A leucine on one of the target's helices lay at the heart of this binding site, surrounded by side chains from two binder helices and the loop between them. The target was a tyrosine-type recombinase/integrase from Bacillaceae, or possibly one domain of it.

Target sequence: MLNYYRRIKQREKSYFAYRDYMIIVTILGTGIRRGEIINLQWSDIDFINQSISVFGKNRRKETIPLTDKLSKELSGYQTFCKQHWV

The starting design was a minibinder of 92 residues: SELERLLRALSRVTYRMYEELRRRGLFNEDVSAELLSYYYRMGPARSAEEMYRIMREMVRAIFARYPRLRRKYLRRARRAYERVKREAAARQ

Predicted structure:
């Protein structure tokens, strides 16, 4: 999967392609709704415990476990974002 | 590129499948893992034909017990694939 993203980066503006991909895999892997992802910050992701925290109904914080693969992909995406902020 | 456009189009269909499953109370940890497993295979596909084959496998697996939904999303995937193929031909 990482090699695919490196190929996209080489061919076009991969910043948006990577972001779109990460949104999809995060939704599929966690069940988080698109509206919840819009408000998500990196501080909501616990890479040590492999979980993501969101505000559910009634503004209560819910913690959702991440698979090892998704947690690693999110970590890689965070590193990419730190290197390419504009 | 044709592969990037197809992945984008099929990703929209996949998201619609997720919404359908969630709306029906059918989205759970097992369905999540299965959807994600297929989606992870589409990204590295080396041809549009391979990517479309994997997409059809995903739709058939996810809606194995729901023939009407299976037909619906196979049709949507086919329309997305055909549109991208027509666009690729027009760009030549």
């Amino acid at each position: 999967m990482l090699n695919y993203y490196r190929r996209i980066k080489q061919r076009e503006k991969s910043y948006f392609a990577y972001r779109d991909y990460m949104i999809i895999v995060t939704i599929l892997g966690t069940g988080i709704r698109r509206g919840e992802i819009i408000n998500l910050q990196w501080s909501d992701i616990d890479f040590i415990n492999q979980s993501i925290s969101v505000f559910g109904k009634n503004r209560r914080k819910e913690t959702i476990p991440l698979t090892d693969k998704l947690s690693k992909e999110l970590s890689g995406y965070q590193t990419f974002c730190k290197q390419h902020w504009v | 590129s044709e592969l990037e456009r197809l992945l984008r189009a099929l990703s929209r269909v996949t998201y619609r499948m997720y919404e359908e499953l969630r709306r029906r109370g059918l989205f759970n940890e097992d369905v999540s893992a299965e959807l994600l497993s297929y989606y992870y295979r589409m990204g590295p596909a080396r041809s549009a034909e391979e990517m479309y084959r994997i997409m059809r496998e995903m739709v058939r697996a996810i809606f194995a017990r729901y023939p009407r939904l299976r037909r619906k999303y196979l049709r949507r995937a086919r329309r997305a694939y055909e549109r991208v193929k027509r666009e690729a031909a027009a760009r030549q």

All structures and changes in binding were predicted by computer, and none was measured experimentally.

That leucine, target L28, touched binder T14, F27, L36 and Y39, while its backbone formed a hydrogen bond with binder S32. To one side, binder Y18 and R22 met the target loop running from G31 to R33. Elsewhere, binder Y40 reached target K69 and E73. Each mutant was compared with its parent, the best design up to that point.

## Mutant 1: position 15

With Y15→W in helix 1, the design was predicted to bind far worse. The tyrosine had rested against target I27, whereas the mutant could not be placed reliably on the target. The larger indole ring may not have fitted, though there were no new contacts to confirm this. The starting design remained the parent.

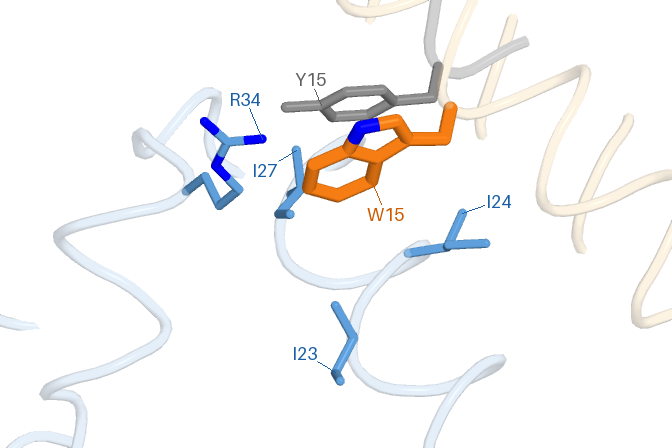
Y15→W near target I24, I27 and R34, with the old side chain in gray, the new one in orange and target residues in blue. Dashes in these pictures mark polar contacts in a single prediction; some don't hold up in repeat predictions, and the text doesn't count them.

## Mutant 2: positions 4, 22 and 43

The combination of E4→V, R22→L and G43→M was predicted to bind far worse and was dropped. Binder E4 and G43 had only grazed the target, but R22 had lain against target R33 and hydrogen-bonded to the G31 backbone. A leucine side chain cannot make that bond. Still, with no dependable placement of the mutant, blame could not be assigned.

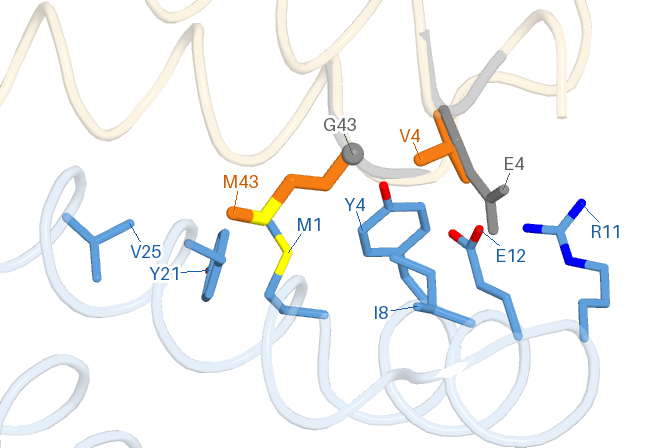
G43→M and E4→V, overlaid on the parent's pose, near target Y4, R11, E12 and Y21.

## Mutant 3: positions 18, 36 and 39

Y18→K, L36→A and Y39→A gave a mutant predicted to bind far worse, so the parent stayed. Binder Y18 had engaged target I27 and the loop backbone, while L36 and Y39 had covered target V25 and L28. No convincing complex emerged, plausibly because so much nonpolar surface was removed at once.

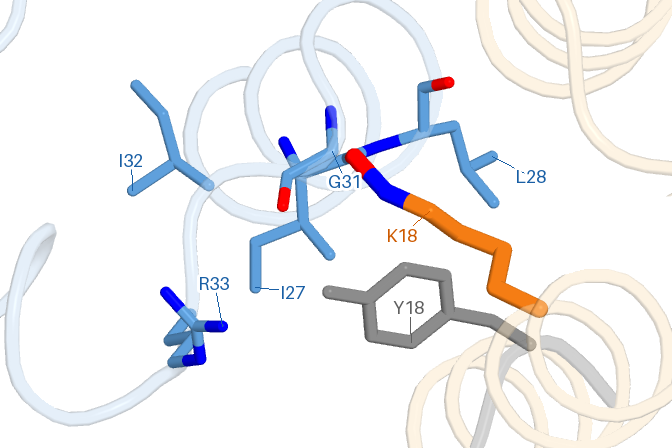
Y18→K beside target I27, G31 and I32.

## Mutant 4: position 40

Y40→D, in helix 2, was predicted to bind worse and was not kept. The tyrosine had leaned on target K69 and E73 and hydrogen-bonded to the latter. Aspartate formed a salt bridge with K69 but brought its negative charge close to E73. Repulsion and lost packing probably outweighed both the bridge and a new contact between binder L35 and target L28.

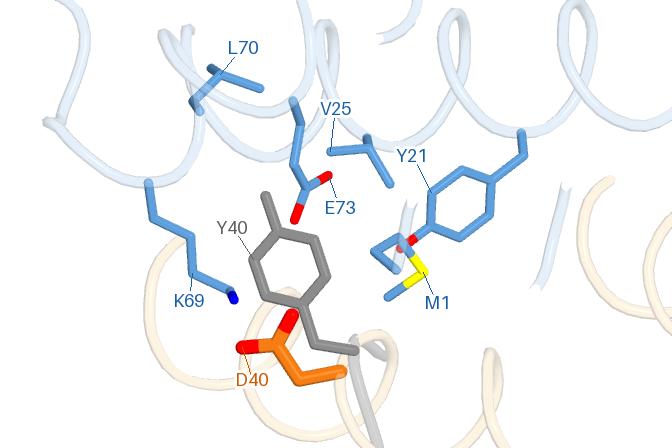
Y40→D with target K69, L70 and E73.

## Mutant 5: position 40

The Y40→R mutant was predicted to bind better and became the parent. Arginine formed a salt bridge with target E73 and lay along K69 despite their shared positive charge. Binder Y18 and L35 also gained contact with target L28.

Aspartate and arginine had each met one opposite and one like charge, so a salt bridge alone did not decide the outcome. Arginine's advantage may have come from pairing with E73 while being long enough to preserve packing against K69.

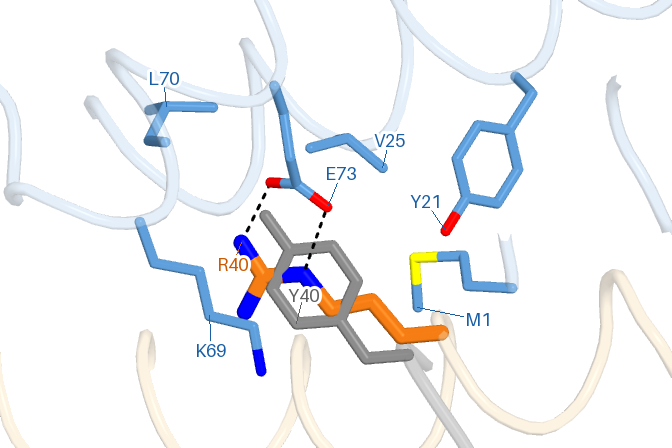
Y40→R with target K69, L70 and E73.

## Mutant 6: positions 8, 27 and 40

Together, R8→V, F27→D and R40→L were predicted to make binding far worse, and none was retained. The binder's arginines had formed salt bridges with target D20 and E73, and its loop residue F27 had covered target L28 and G31. The mutant had no trustworthy placement. Losing either bridge, or putting a charge beside a nonpolar patch, could have been responsible.

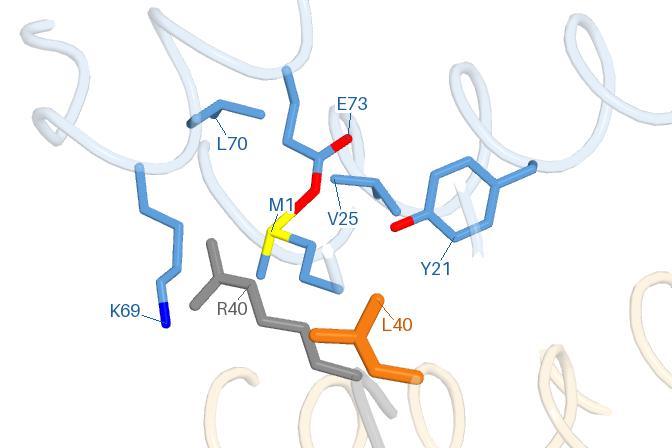
R40→L near target V25, K69 and E73.

## Mutant 7: position 39

After Y39→F, the design was predicted to bind about as well as before, and the parent kept its tyrosine. Both rings sat against target Y21, I24, V25 and L28, suggesting that the hydroxyl added little. A new contact between binder E4 and target A17 brought no evident benefit.

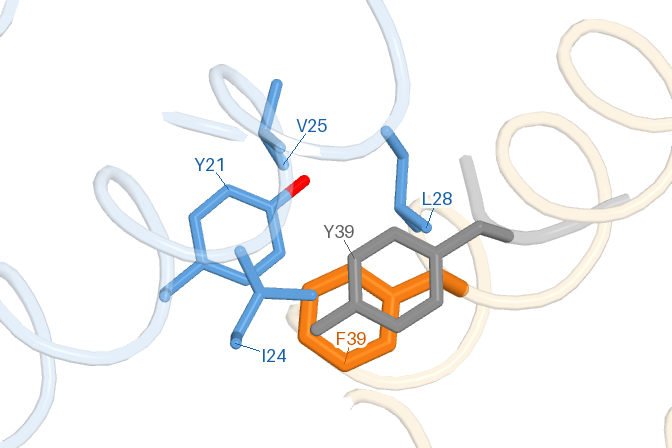
Y39→F among target Y21, I24, V25 and L28.

## Mutant 8: positions 15, 18, 27 and 36

A mutant carrying Y15→W, Y18→T, F27→Q and L36→M was predicted to bind far worse and was discarded. The original side chains had touched the target at points from V25 to R34, and no reliable complex was found without them. Y15→W had already been damaging alone, so the cost of the other mutations remained unknown.

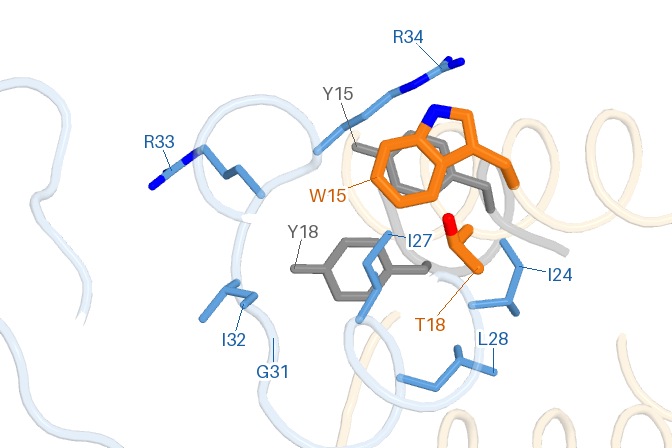
Y18→T and Y15→W near target I27, G31, I32 and R34.

## Mutant 9: positions 38, 39 and 43

Predicted binding was far worse with Y38→K, Y39→F and G43→P, leaving the parent in place. Binder Y38 had made no lasting target contact, and Y39→F alone had been neutral. G43 had skimmed target Y4 and Y21 from within helix 2, where proline would interrupt backbone hydrogen bonding. That made proline a suspect, but the mutant's position was uncertain and Y38→K could not be cleared.

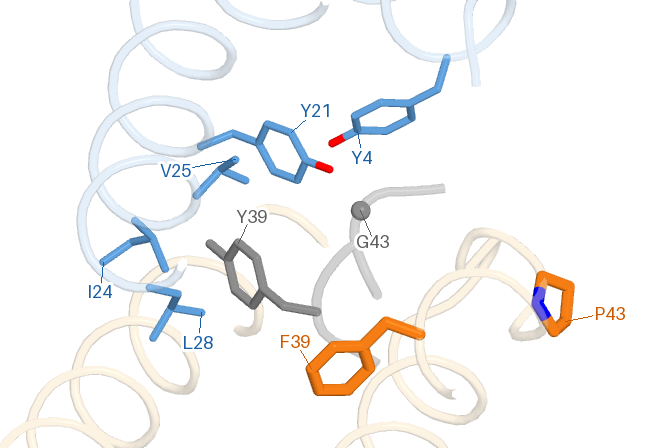
Y39→F and G43→P, superimposed on the parent's pose, with target Y4, Y21 and V25.

## Mutant 10: positions 22, 40 and 43

With R22→E, R40→E and G43→W, the design was predicted to bind far worse and was set aside. It also docked differently. Binder position 22 left the target loop to pair with K69, position 40 traded target E73 for R34, and W43 settled against target I27, I32 and R33. These attractive-looking contacts belonged to another arrangement and apparently did not make up for the one lost.

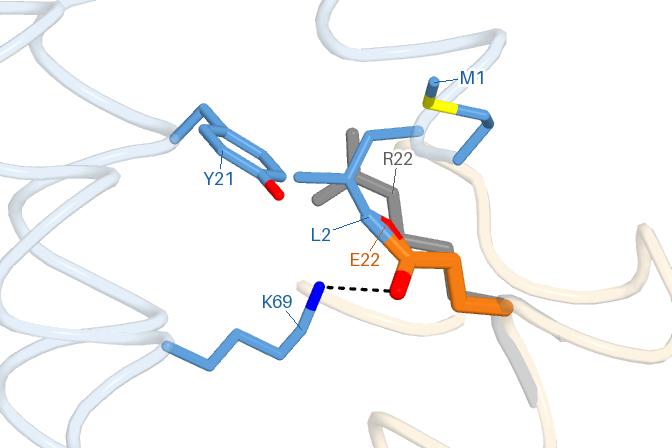
R22→E near target Y21 and K69, with the parent binder overlaid on the new pose.

## Mutant 11: positions 18, 40, 43 and 44

Y18→I, R40→D, G43→I and P44→E produced a mutant predicted to bind far worse, and the parent stood. Isoleucine could not reproduce the hydrogen bonds from binder Y18 to the target loop, nor aspartate the bridge to target E73. Binder G43 and P44 had been near target Y4. Without a credible complex, these effects could not be separated.

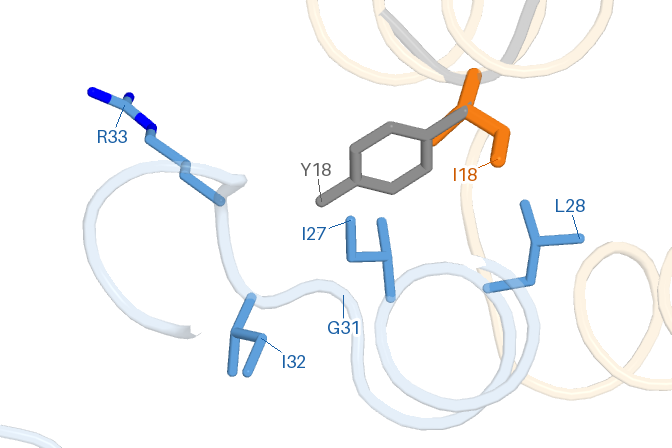
Y18→I, laid over the parent's pose, beside target I27, G31 and I32.

## Mutant 12: positions 36, 43 and 44

The set L36→V, G43→A and P44→R was predicted to bind better, and all three passed into the new parent. Binder V36 kept target L28 but gave up V25 and G29, while A43 rested on target Y21, which glycine had only brushed. R44 lost proline's contact with target Y4, and binder F27 slipped off target L28.

Contacts alone explained this gain poorly. Alanine and arginine both favor helices more than the residues they replaced, so a steadier helix 2 was one possible reason.

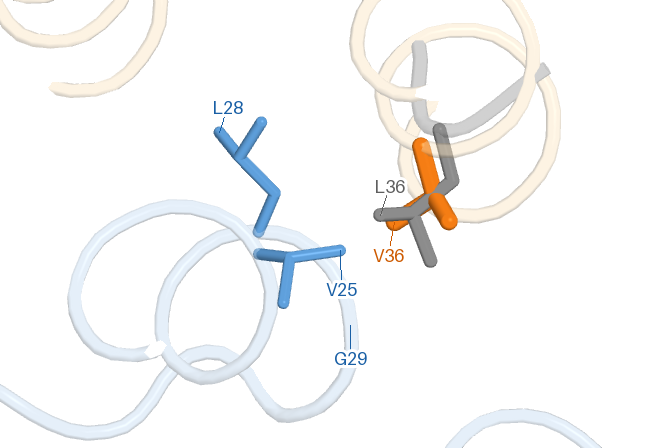
L36→V facing target V25, L28 and G29.

## Mutant 13: positions 29, 32, 36 and 44

Combining E29→A, S32→A, V36→L and R44→Y gave a design predicted to bind worse, which went no further. Binder L36 regained target V25, Y44 reached target M1 and Y5, and helix 1 picked up target S14, F16 and A17. Binder position 29 stayed out of contact. However, A32 lost the hydrogen bond to the target L28 backbone, binder T14 left L28, and binder Y18 let go of target G31. Gains at the rim seemed not to repay losses at the center.

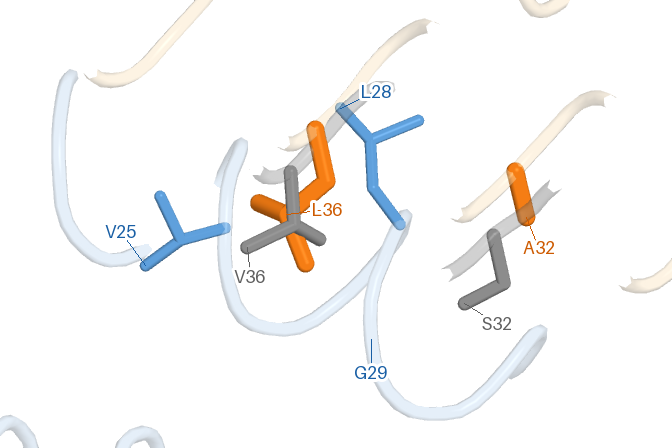
V36→L and S32→A next to target V25, L28 and G29.

## Mutant 14: positions 4, 14, 15 and 39

The mutant with E4→P, T14→I, Y15→E and Y39→F was predicted to bind better and replaced the parent. Binder Y15 had touched target I27 and R34, whereas E15 touched I24 and formed a salt bridge with R34. Binder I14 offered target L28 a wholly nonpolar neighbor, F39 kept the ring's contacts, and position 4 still had no stable partner.

Binder S11 also gained target I24, while Y18 lost target L28 and its hydrogen bond to I32. The new bridge and the isoleucine were plausible contributors, but neither was tested alone.

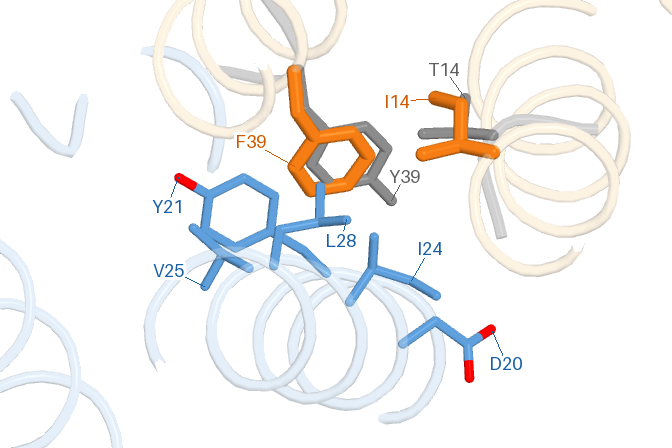
Y39→F and T14→I with target Y21, I24, V25 and L28.

## Mutant 15: positions 14, 18, 36 and 40

With I14→V, Y18→F, V36→L and R40→K, the design was predicted to bind far worse, and the parent was retained. Binder I14 and V36 had touched target L28, Y18 had hydrogen-bonded to target G31, and R40 had paired with target E73. Each swap was conservative, yet the mutant found no secure position. Loss of the Y18 hydroxyl was one candidate cause.

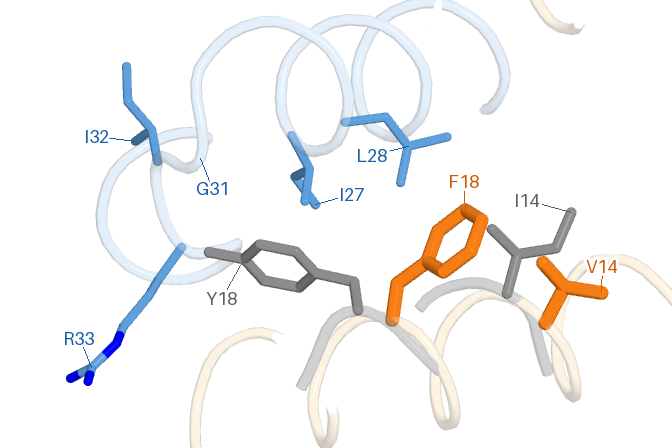
Y18→F and I14→V, overlaid on the parent's pose, near target I27, L28 and G31.

## Mutant 16: position 35

L35→Y was predicted to bind far worse and was rejected. Tyrosine touched target L28 as leucine had, but binder F27 lost target G31. The bulkier ring may have disturbed the binder's loop, although so small a change in contacts did not fully explain the drop.

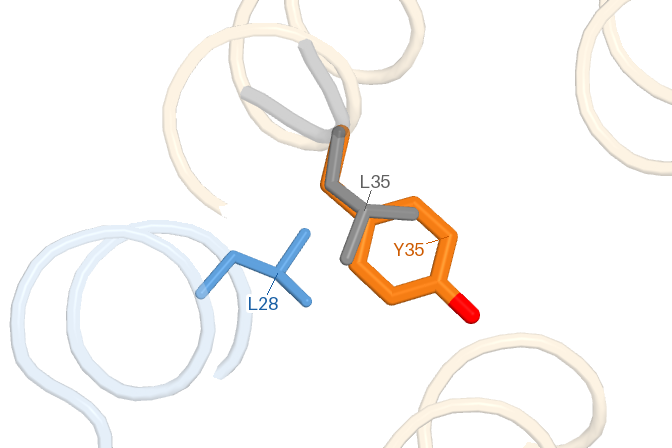
L35→Y beside target L28.

## What the predictions favored

The best design was mutant 14, predicted to bind far better than the start and modelled with a confident interface. It carried E4→P, T14→I, Y15→E, L36→V, Y39→F, Y40→R, G43→A and P44→R.

Final sequence: SELPRLLRALSRVIERMYEELRRRGLFNEDVSAELVSYFRRMARARSAEEMYRIMREMVRAIFARYPRLRRKYLRRARRAYERVKREAAARQ

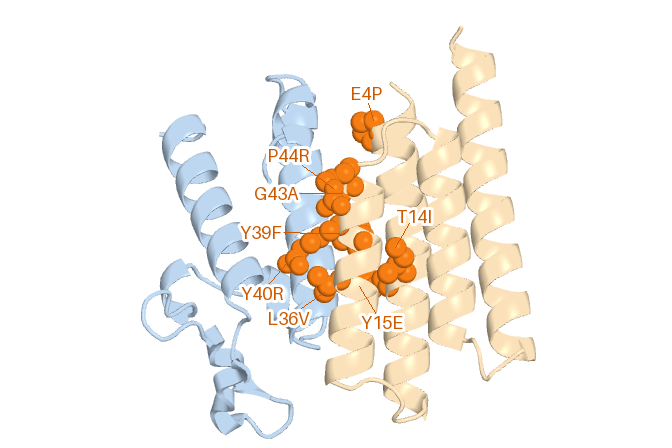
The whole final complex, with the target in pale blue, the binder in pale orange and side chains that differ from the start as orange spheres.

The predictions favored a nonpolar collar around target L28, formed by binder I14, F27, L35, V36 and an aromatic ring at 39, where tyrosine and phenylalanine served about equally. Beside it, binder Y18 and R22 hydrogen-bonded to the target backbone at G31, and S32 did so at L28. At the edges, the favored design paired binder R8, E15 and R40 with target D20, R34 and E73 respectively, though only the benefit of R40 was isolated. A small alanine at binder position 43 fitted against target Y4 and Y21.

Single mutations argued against tryptophan at binder position 15, tyrosine at 35 and aspartate at 40. Less directly, combined mutations argued against replacing Y18, R22, F27 or S32, and against proline or a bulky side chain at 43.